The site on this target, an archaeal WLM domain-containing protein from a Candidatus Bathyarchaeota archaeon, poses a mixed chemical problem. Aromatic and aliphatic side chains lie among amides and positive charges, so a binder must cover greasy surface without stranding polar groups. All structures and outcomes here were computed, and none was tested by experiment.

Target sequence: MFSDKIRISSHSKKLLENSKRHKGFYEKYSSVVSKILKKPSFQNFMKWMLRKESIDADSVEKIHVMVLPFRKENGKSLAGKYVKNEICIYPKRLGFCRKLMEKHGKKKAYAYLKNRARATLIHEFLHVKYSSDEEKVRQLTKEYFEIFSKNQNHQSENGRGLLKFR

Starting nanobody: QVQLVESGGGSVQAGGSLRLSCAASGYTDSIFAMAWFRQAPGKGDERVAVIITFSGNTNYADSVKGRFTISQDNAKNTVYLQMNSLKPEDTALYYCASSDYDLKNQKYINWGQGTQVTVSS

Structure prediction before any mutation:
Amino acid sequence: MFSDKIRISSHSKKLLENSKRHKGFYEKYSSVVSKILKKPSFQNFMKWMLRKESIDADSVEKIHVMVLPFRKENGKSLAGKYVKNEICIYPKRLGFCRKLMEKHGKKKAYAYLKNRARATLIHEFLHVKYSSDEEKVRQLTKEYFEIFSKNQNHQSENGRGLLKFR
Amino acid sequence: QVQLVESGGGSVQAGGSLRLSCAASGYTDSIFAMAWFRQAPGKGDERVAVIITFSGNTNYADSVKGRFTISQDNAKNTVYLQMNSLKPEDTALYYCASSDYDLKNQKYINWGQGTQVTVSS
């Protein structure tokens, strides 16, 4: 049973305090990401995908989704990672998000962040079944995200949460 | 395994309304889409409405657009067909079906037994 859908955990208060120039950003980003990932349409889609992949509810229930500070790996920004019972979501930097809004407007910036968060969660959950097979996971992520995108109700997907990063 | 049970059929005069229900039980988390079909005497099956369960997105046959509305209550695992402005040609056996995957192949795996709708002139 996936009743809580997403448990958003920060690192300890100690870690957030050590990164205090970004504390407000991470708190806001976590709120926005939490709302996006908790929307009933996406949660119901995730339940369907996990059932189709035969990923059992007990395995899913043990997993905590965490929003962590921005991270690079091998010189590239990292969107997410699955390790043990944790799925980590790594935000874009505040500067990037402000530039995105300036260049493309709030609506397109929100859509980008929404799509990134959802695709990342799909991708990391697929690692529960496919382990280190990154090629398979990327292929399936593309396919599942396309199914979701083609079959979503665009009107219900309008962002009510403001995409205002300060 | 998903079981589907329809209810709400009956007789009504032309211009009237009926509301059909389709209750799903079993492995309902596997359901991708629910649909209402109808079969009139001597005719083939017609899919009159479909709803994608995760999004609520809907599609309708041209013959019923503007008159019929499919909806769902996911807490009750139930879909509804609200039929307004009924015509004698809407007389049919109405039944629901479910699919466990996207409808590219238009494959429905589970079928209800149906409920009769009769519309008199």

Numbering runs sequentially along each chain and follows no antibody scheme. Every replacement was made in the binder, on the current lead, which at first was the starting design. That design placed F32 of CDR1 and F54 of CDR2 against the target's helices, while the backbone of D100 in CDR3 hydrogen-bonded to target W48.

## Trial 1: F32I

Binder F32 lay against target W48, I147 and N151. Replacing it with isoleucine made the modelled interaction much weaker, and no reliable pose emerged. Isoleucine is also hydrophobic, so the loss probably reflected shape: a branched chain cannot reproduce a flat ring.

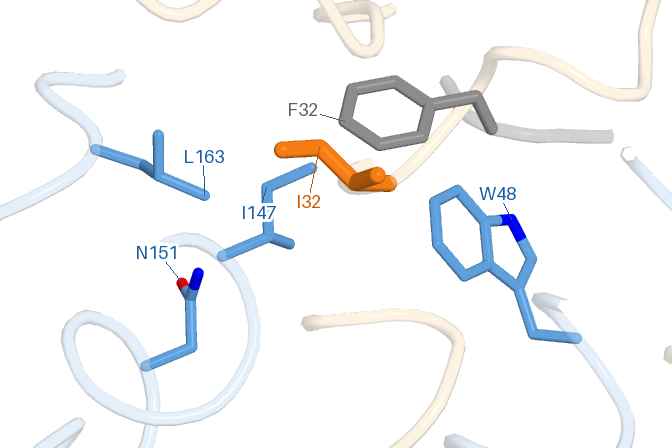
F32I near target W48, I147 and N151, with the old side chain gray, the new one orange and target residues blue. Throughout, dashed lines are the polar contacts of just the one model drawn; the text goes by what most predictions agree on, which may be fewer bonds.

## Trial 2: D102K

D102, in CDR3, only grazed target I147. With lysine there, the modelled interaction weakened sharply and the binder's placement became uncertain. The aspartate may have suited this lysine-rich surface or supported its own loop.

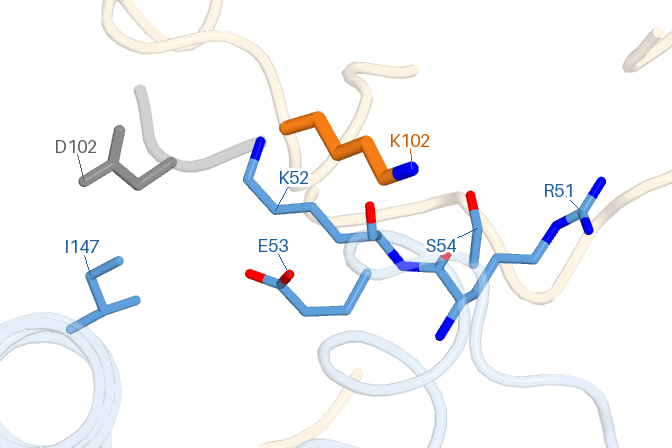
D102K laid onto the earlier pose, with target R51, K52, E53 and I147.

## Trial 3: D102M

The same aspartate, at the edge of target I147, was changed to methionine. The modelled interaction again became far weaker, with no dependable pose. Methionine is neutral, so added positive charge could not explain both results. Losing the short, acidic side chain was the likelier common cause.

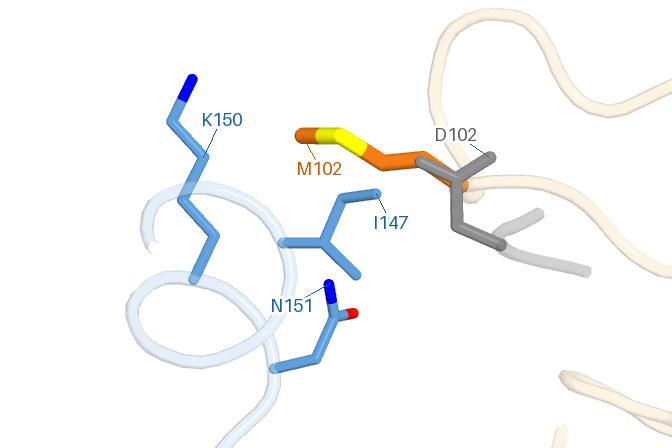
D102M with target I147, K150 and N151.

## Trial 4: G56N

G56, in CDR2, had no consistent contact with the target. Asparagine left the modelled interaction essentially unchanged and was not kept. It merely brushed target N153, apparently adding little.

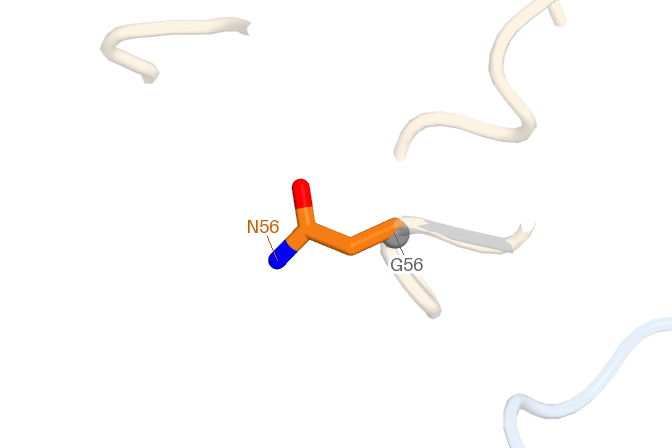
G56N, with no target residue close enough to be drawn.

## Trial 5: F32W

Tryptophan replaced the binder phenylalanine that rested on target W48, I147 and N151. A far weaker modelled interaction followed, without a trustworthy pose. Aromatic character alone was evidently insufficient, and the double ring may have been too large.

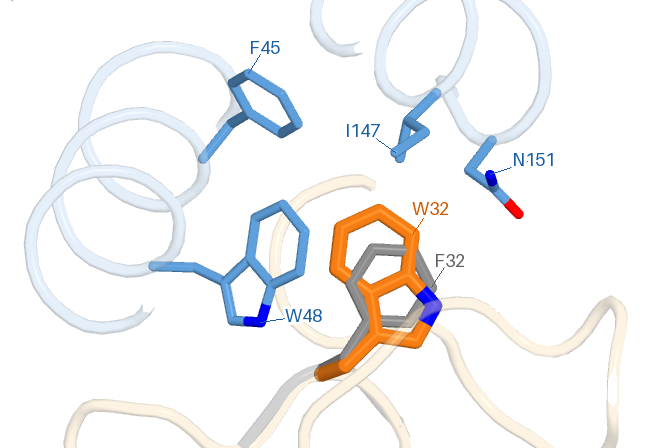
F32W laid onto the earlier pose, with target F45, W48, I147 and N151.

## Trial 6: S55Q

S55, in CDR2, hydrogen-bonded to the backbone of target N151 and lay against Q152. Glutamine weakened the modelled interaction greatly, leaving the binding position unresolved. A backbone partner offers little flexibility, and the longer side chain probably did not fit at such close range.

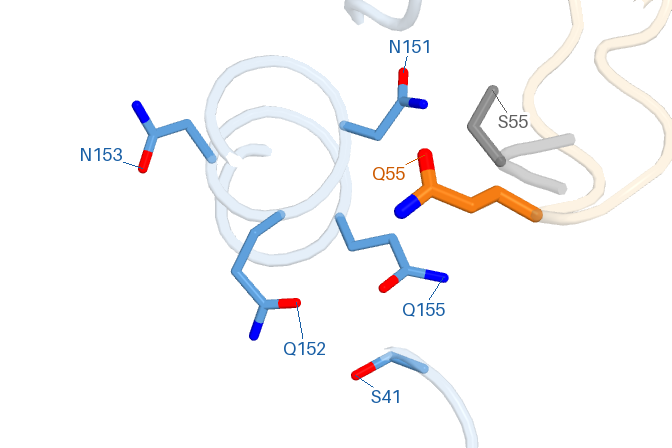
S55Q with target N151, Q152 and N153.

## Trial 7: Y101T

Y101, in CDR3, made only glancing contact with target W48 and K52. The modelled interaction got stronger with threonine, and this design became the current lead. T101 retained just a light touch on K52, so no new contact explained the gain. Perhaps shedding a bulky, little-used ring let the loop settle.

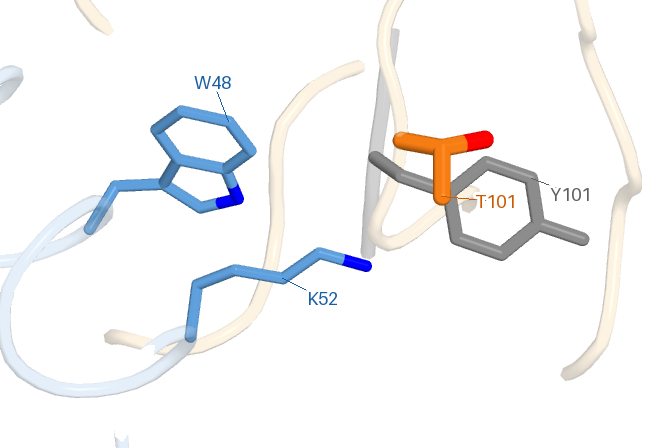
Y101T with target W48 and K52.

## Trial 8: I52V

I52, in CDR2, rested against target N151. Shortening it to valine made no appreciable difference to the modelled interaction, and isoleucine stayed. Valine reached N151 too, suggesting that the extra carbon was dispensable.

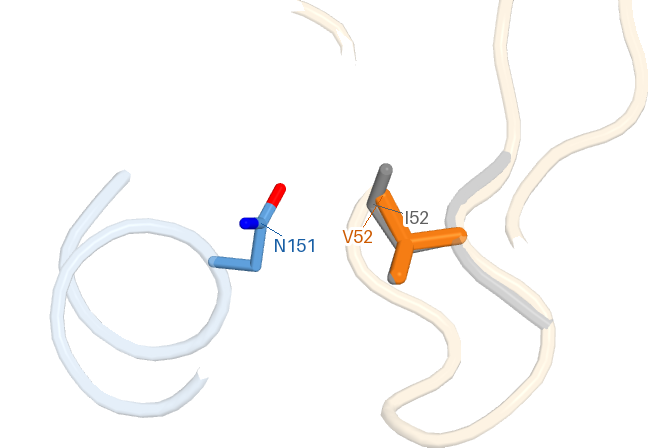
I52V with target N151, the old binder laid onto the new pose.

## Trial 9: D29F

D29, in CDR1, had formed a salt bridge with target K47 at the start, but in the current lead it only skimmed K47, W48 and R51. Phenylalanine gave a weaker modelled interaction. The ring settled against R51, but that probably did not repay the loss of a negative charge beside basic residues.

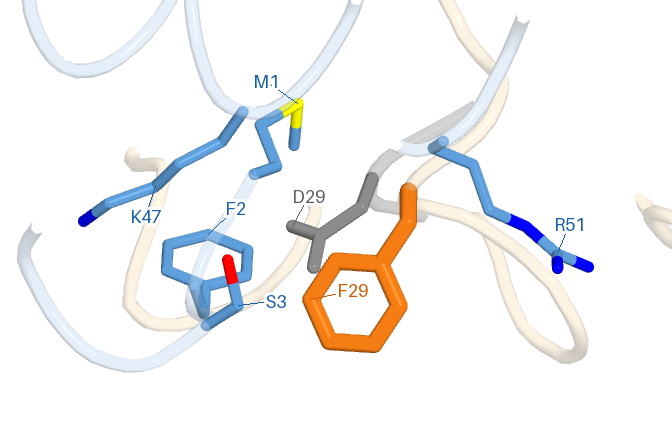
D29F with target M1, K47 and R51.

## Trial 10: F54W

Binder F54 nestled against target N44, F45, F148 and N151. When it became tryptophan, the modelled interaction weakened. The larger ring kept those partners and also reached Q152, so lost contacts were not the explanation. It may simply have fitted less comfortably.

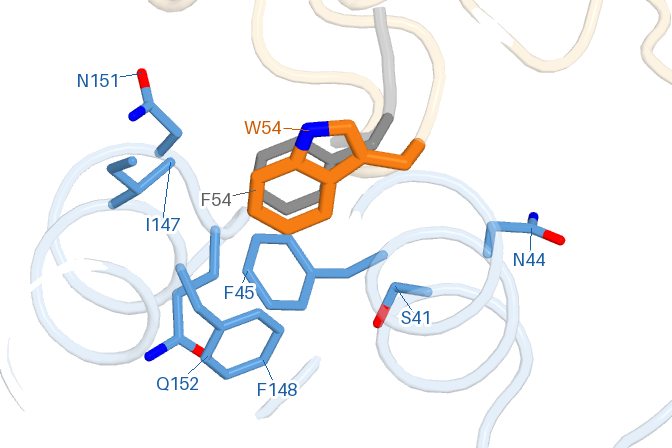
F54W with target N44, F45, F148, N151 and Q152.

## Trial 11: T53A

T53, in CDR2, made no lasting contact with the target. Alanine strengthened the modelled interaction and joined T101 in the current lead. It made no lasting contact either, so the effect was presumably indirect. Removing the hydroxyl may have helped the loop position neighbouring F54.

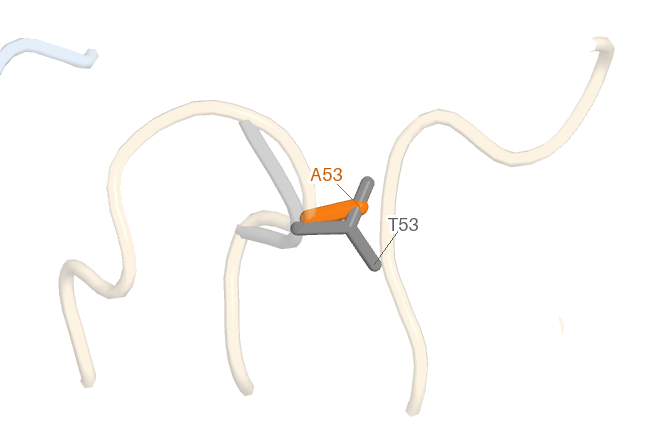
T53A, with no target residue near enough to be drawn.

## Trial 12: F32Y

Binder F32, still against target W48, I147 and N151, became tyrosine. The modelled interaction was much weaker, and no convincing pose was found. The added hydroxyl may have lacked room or a partner. Together with isoleucine and tryptophan, this suggested a space closely matched to phenylalanine.

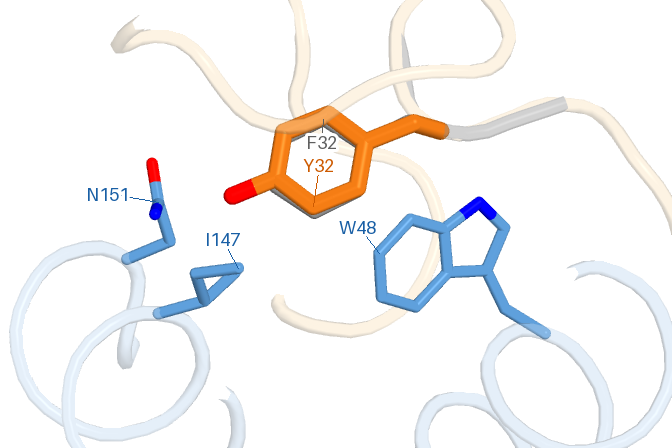
F32Y laid onto the earlier pose, with target W48, I147 and N151.

## Trial 13: N57R

N57, in CDR2, lightly touched target N151, Q152 and N153. With arginine, the modelled interaction grew stronger, and the replacement was carried forward. R57 lay firmly along those residues and hydrogen-bonded to the backbone of target K150. Elsewhere, binder D29 gained contact with target M1, and binder I52 with N151. Arginine's reach probably helped, letting it donate a hydrogen bond where asparagine fell short.

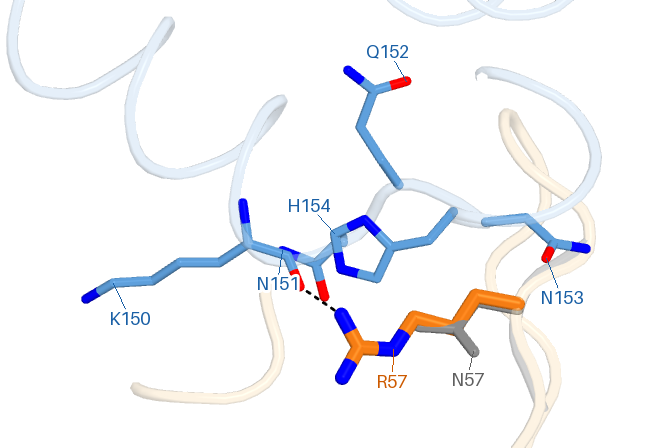
N57R with target K150, N151, Q152 and N153.

## Trial 14: G56T

Binder G56, which now grazed target N153, was changed to threonine. The modelled interaction became much weaker. T56 held no consistent contact, and binder D102 lost its contact with target I147. Asparagine had been tolerated in an earlier lead, so branching next to the backbone was a plausible cause: threonine adopts glycine's unusual turn conformations less readily than asparagine does.

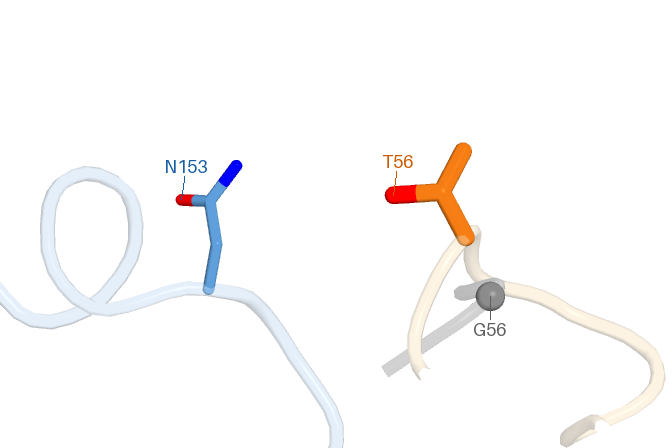
G56T with target N153.

## Trial 15: S55N

Asparagine replaced binder S55, which bonded to the backbone of target N151 and touched Q152. This weakened the modelled interaction. The hydrogen bond survived, but neither N55 nor binder R57 lay against Q152, and binder I52 lost target N151. As with glutamine, extra bulk probably disturbed the loop's close approach.

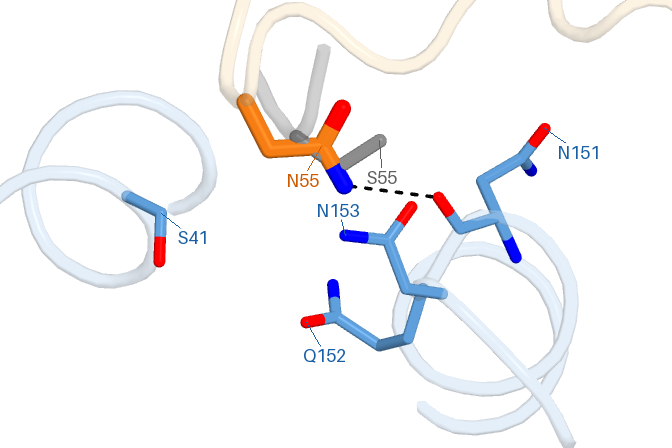
S55N with target N151, Q152 and N153.

## Trial 16: A53V

Binder A53, without a regular target partner, became valine. The modelled interaction stayed about level, so alanine was retained. V53 reached target F2, and the backbone of binder S30 gained a hydrogen bond to target W48, without net benefit. Valine is about threonine's size, which hinted that polarity had mattered more than bulk here.

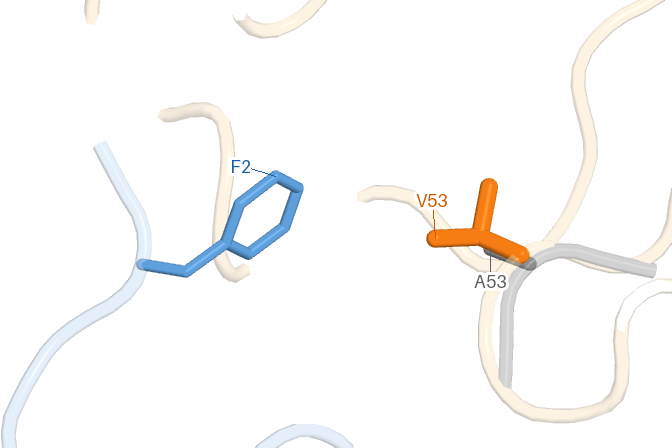
A53V with target F2.

## The final design

The best design carried Y101T, T53A and N57R. Its modelled interaction was much stronger than that of the starting design, and its interface was predicted with confidence.

Final nanobody: QVQLVESGGGSVQAGGSLRLSCAASGYTDSIFAMAWFRQAPGKGDERVAVIIAFSGRTNYADSVKGRFTISQDNAKNTVYLQMNSLKPEDTALYYCASSDTDLKNQKYINWGQGTQVTVSS

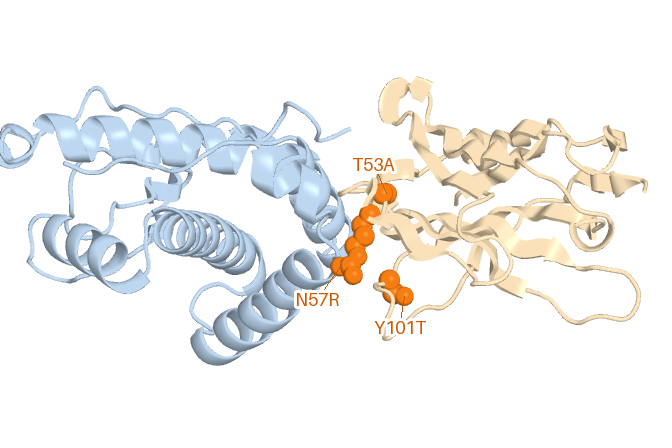
The whole final complex, with the target pale blue, the binder pale orange and side chains that differ from the start as orange spheres.

## What the target wants

The predictions favored phenylalanine at binder position 32, against target W48, I147 and N151, and at 54, against N44, F45, F148 and N151. Around these rings, they favored polar groups able to meet the target's backbone: a small serine at 55 for N151 and a long arginine at 57 for K150.

Aspartate was preferred at binder position 29, which finally formed a salt bridge with target R51, and at 102, beside I147. Threonine did better than tyrosine at 101, while 52 accepted isoleucine or valine and 53 accepted alanine or valine. Binder D100 kept its backbone bond to target W48, and binder K104 sat near the like charge of target K150, but neither was varied.

The predictions argued against resizing either ring, adding a hydroxyl at 32, enlarging 55, placing threonine at 56 or giving up the acids at 29 and 102. Throughout, extra contacts alone did not ensure a stronger modelled interaction.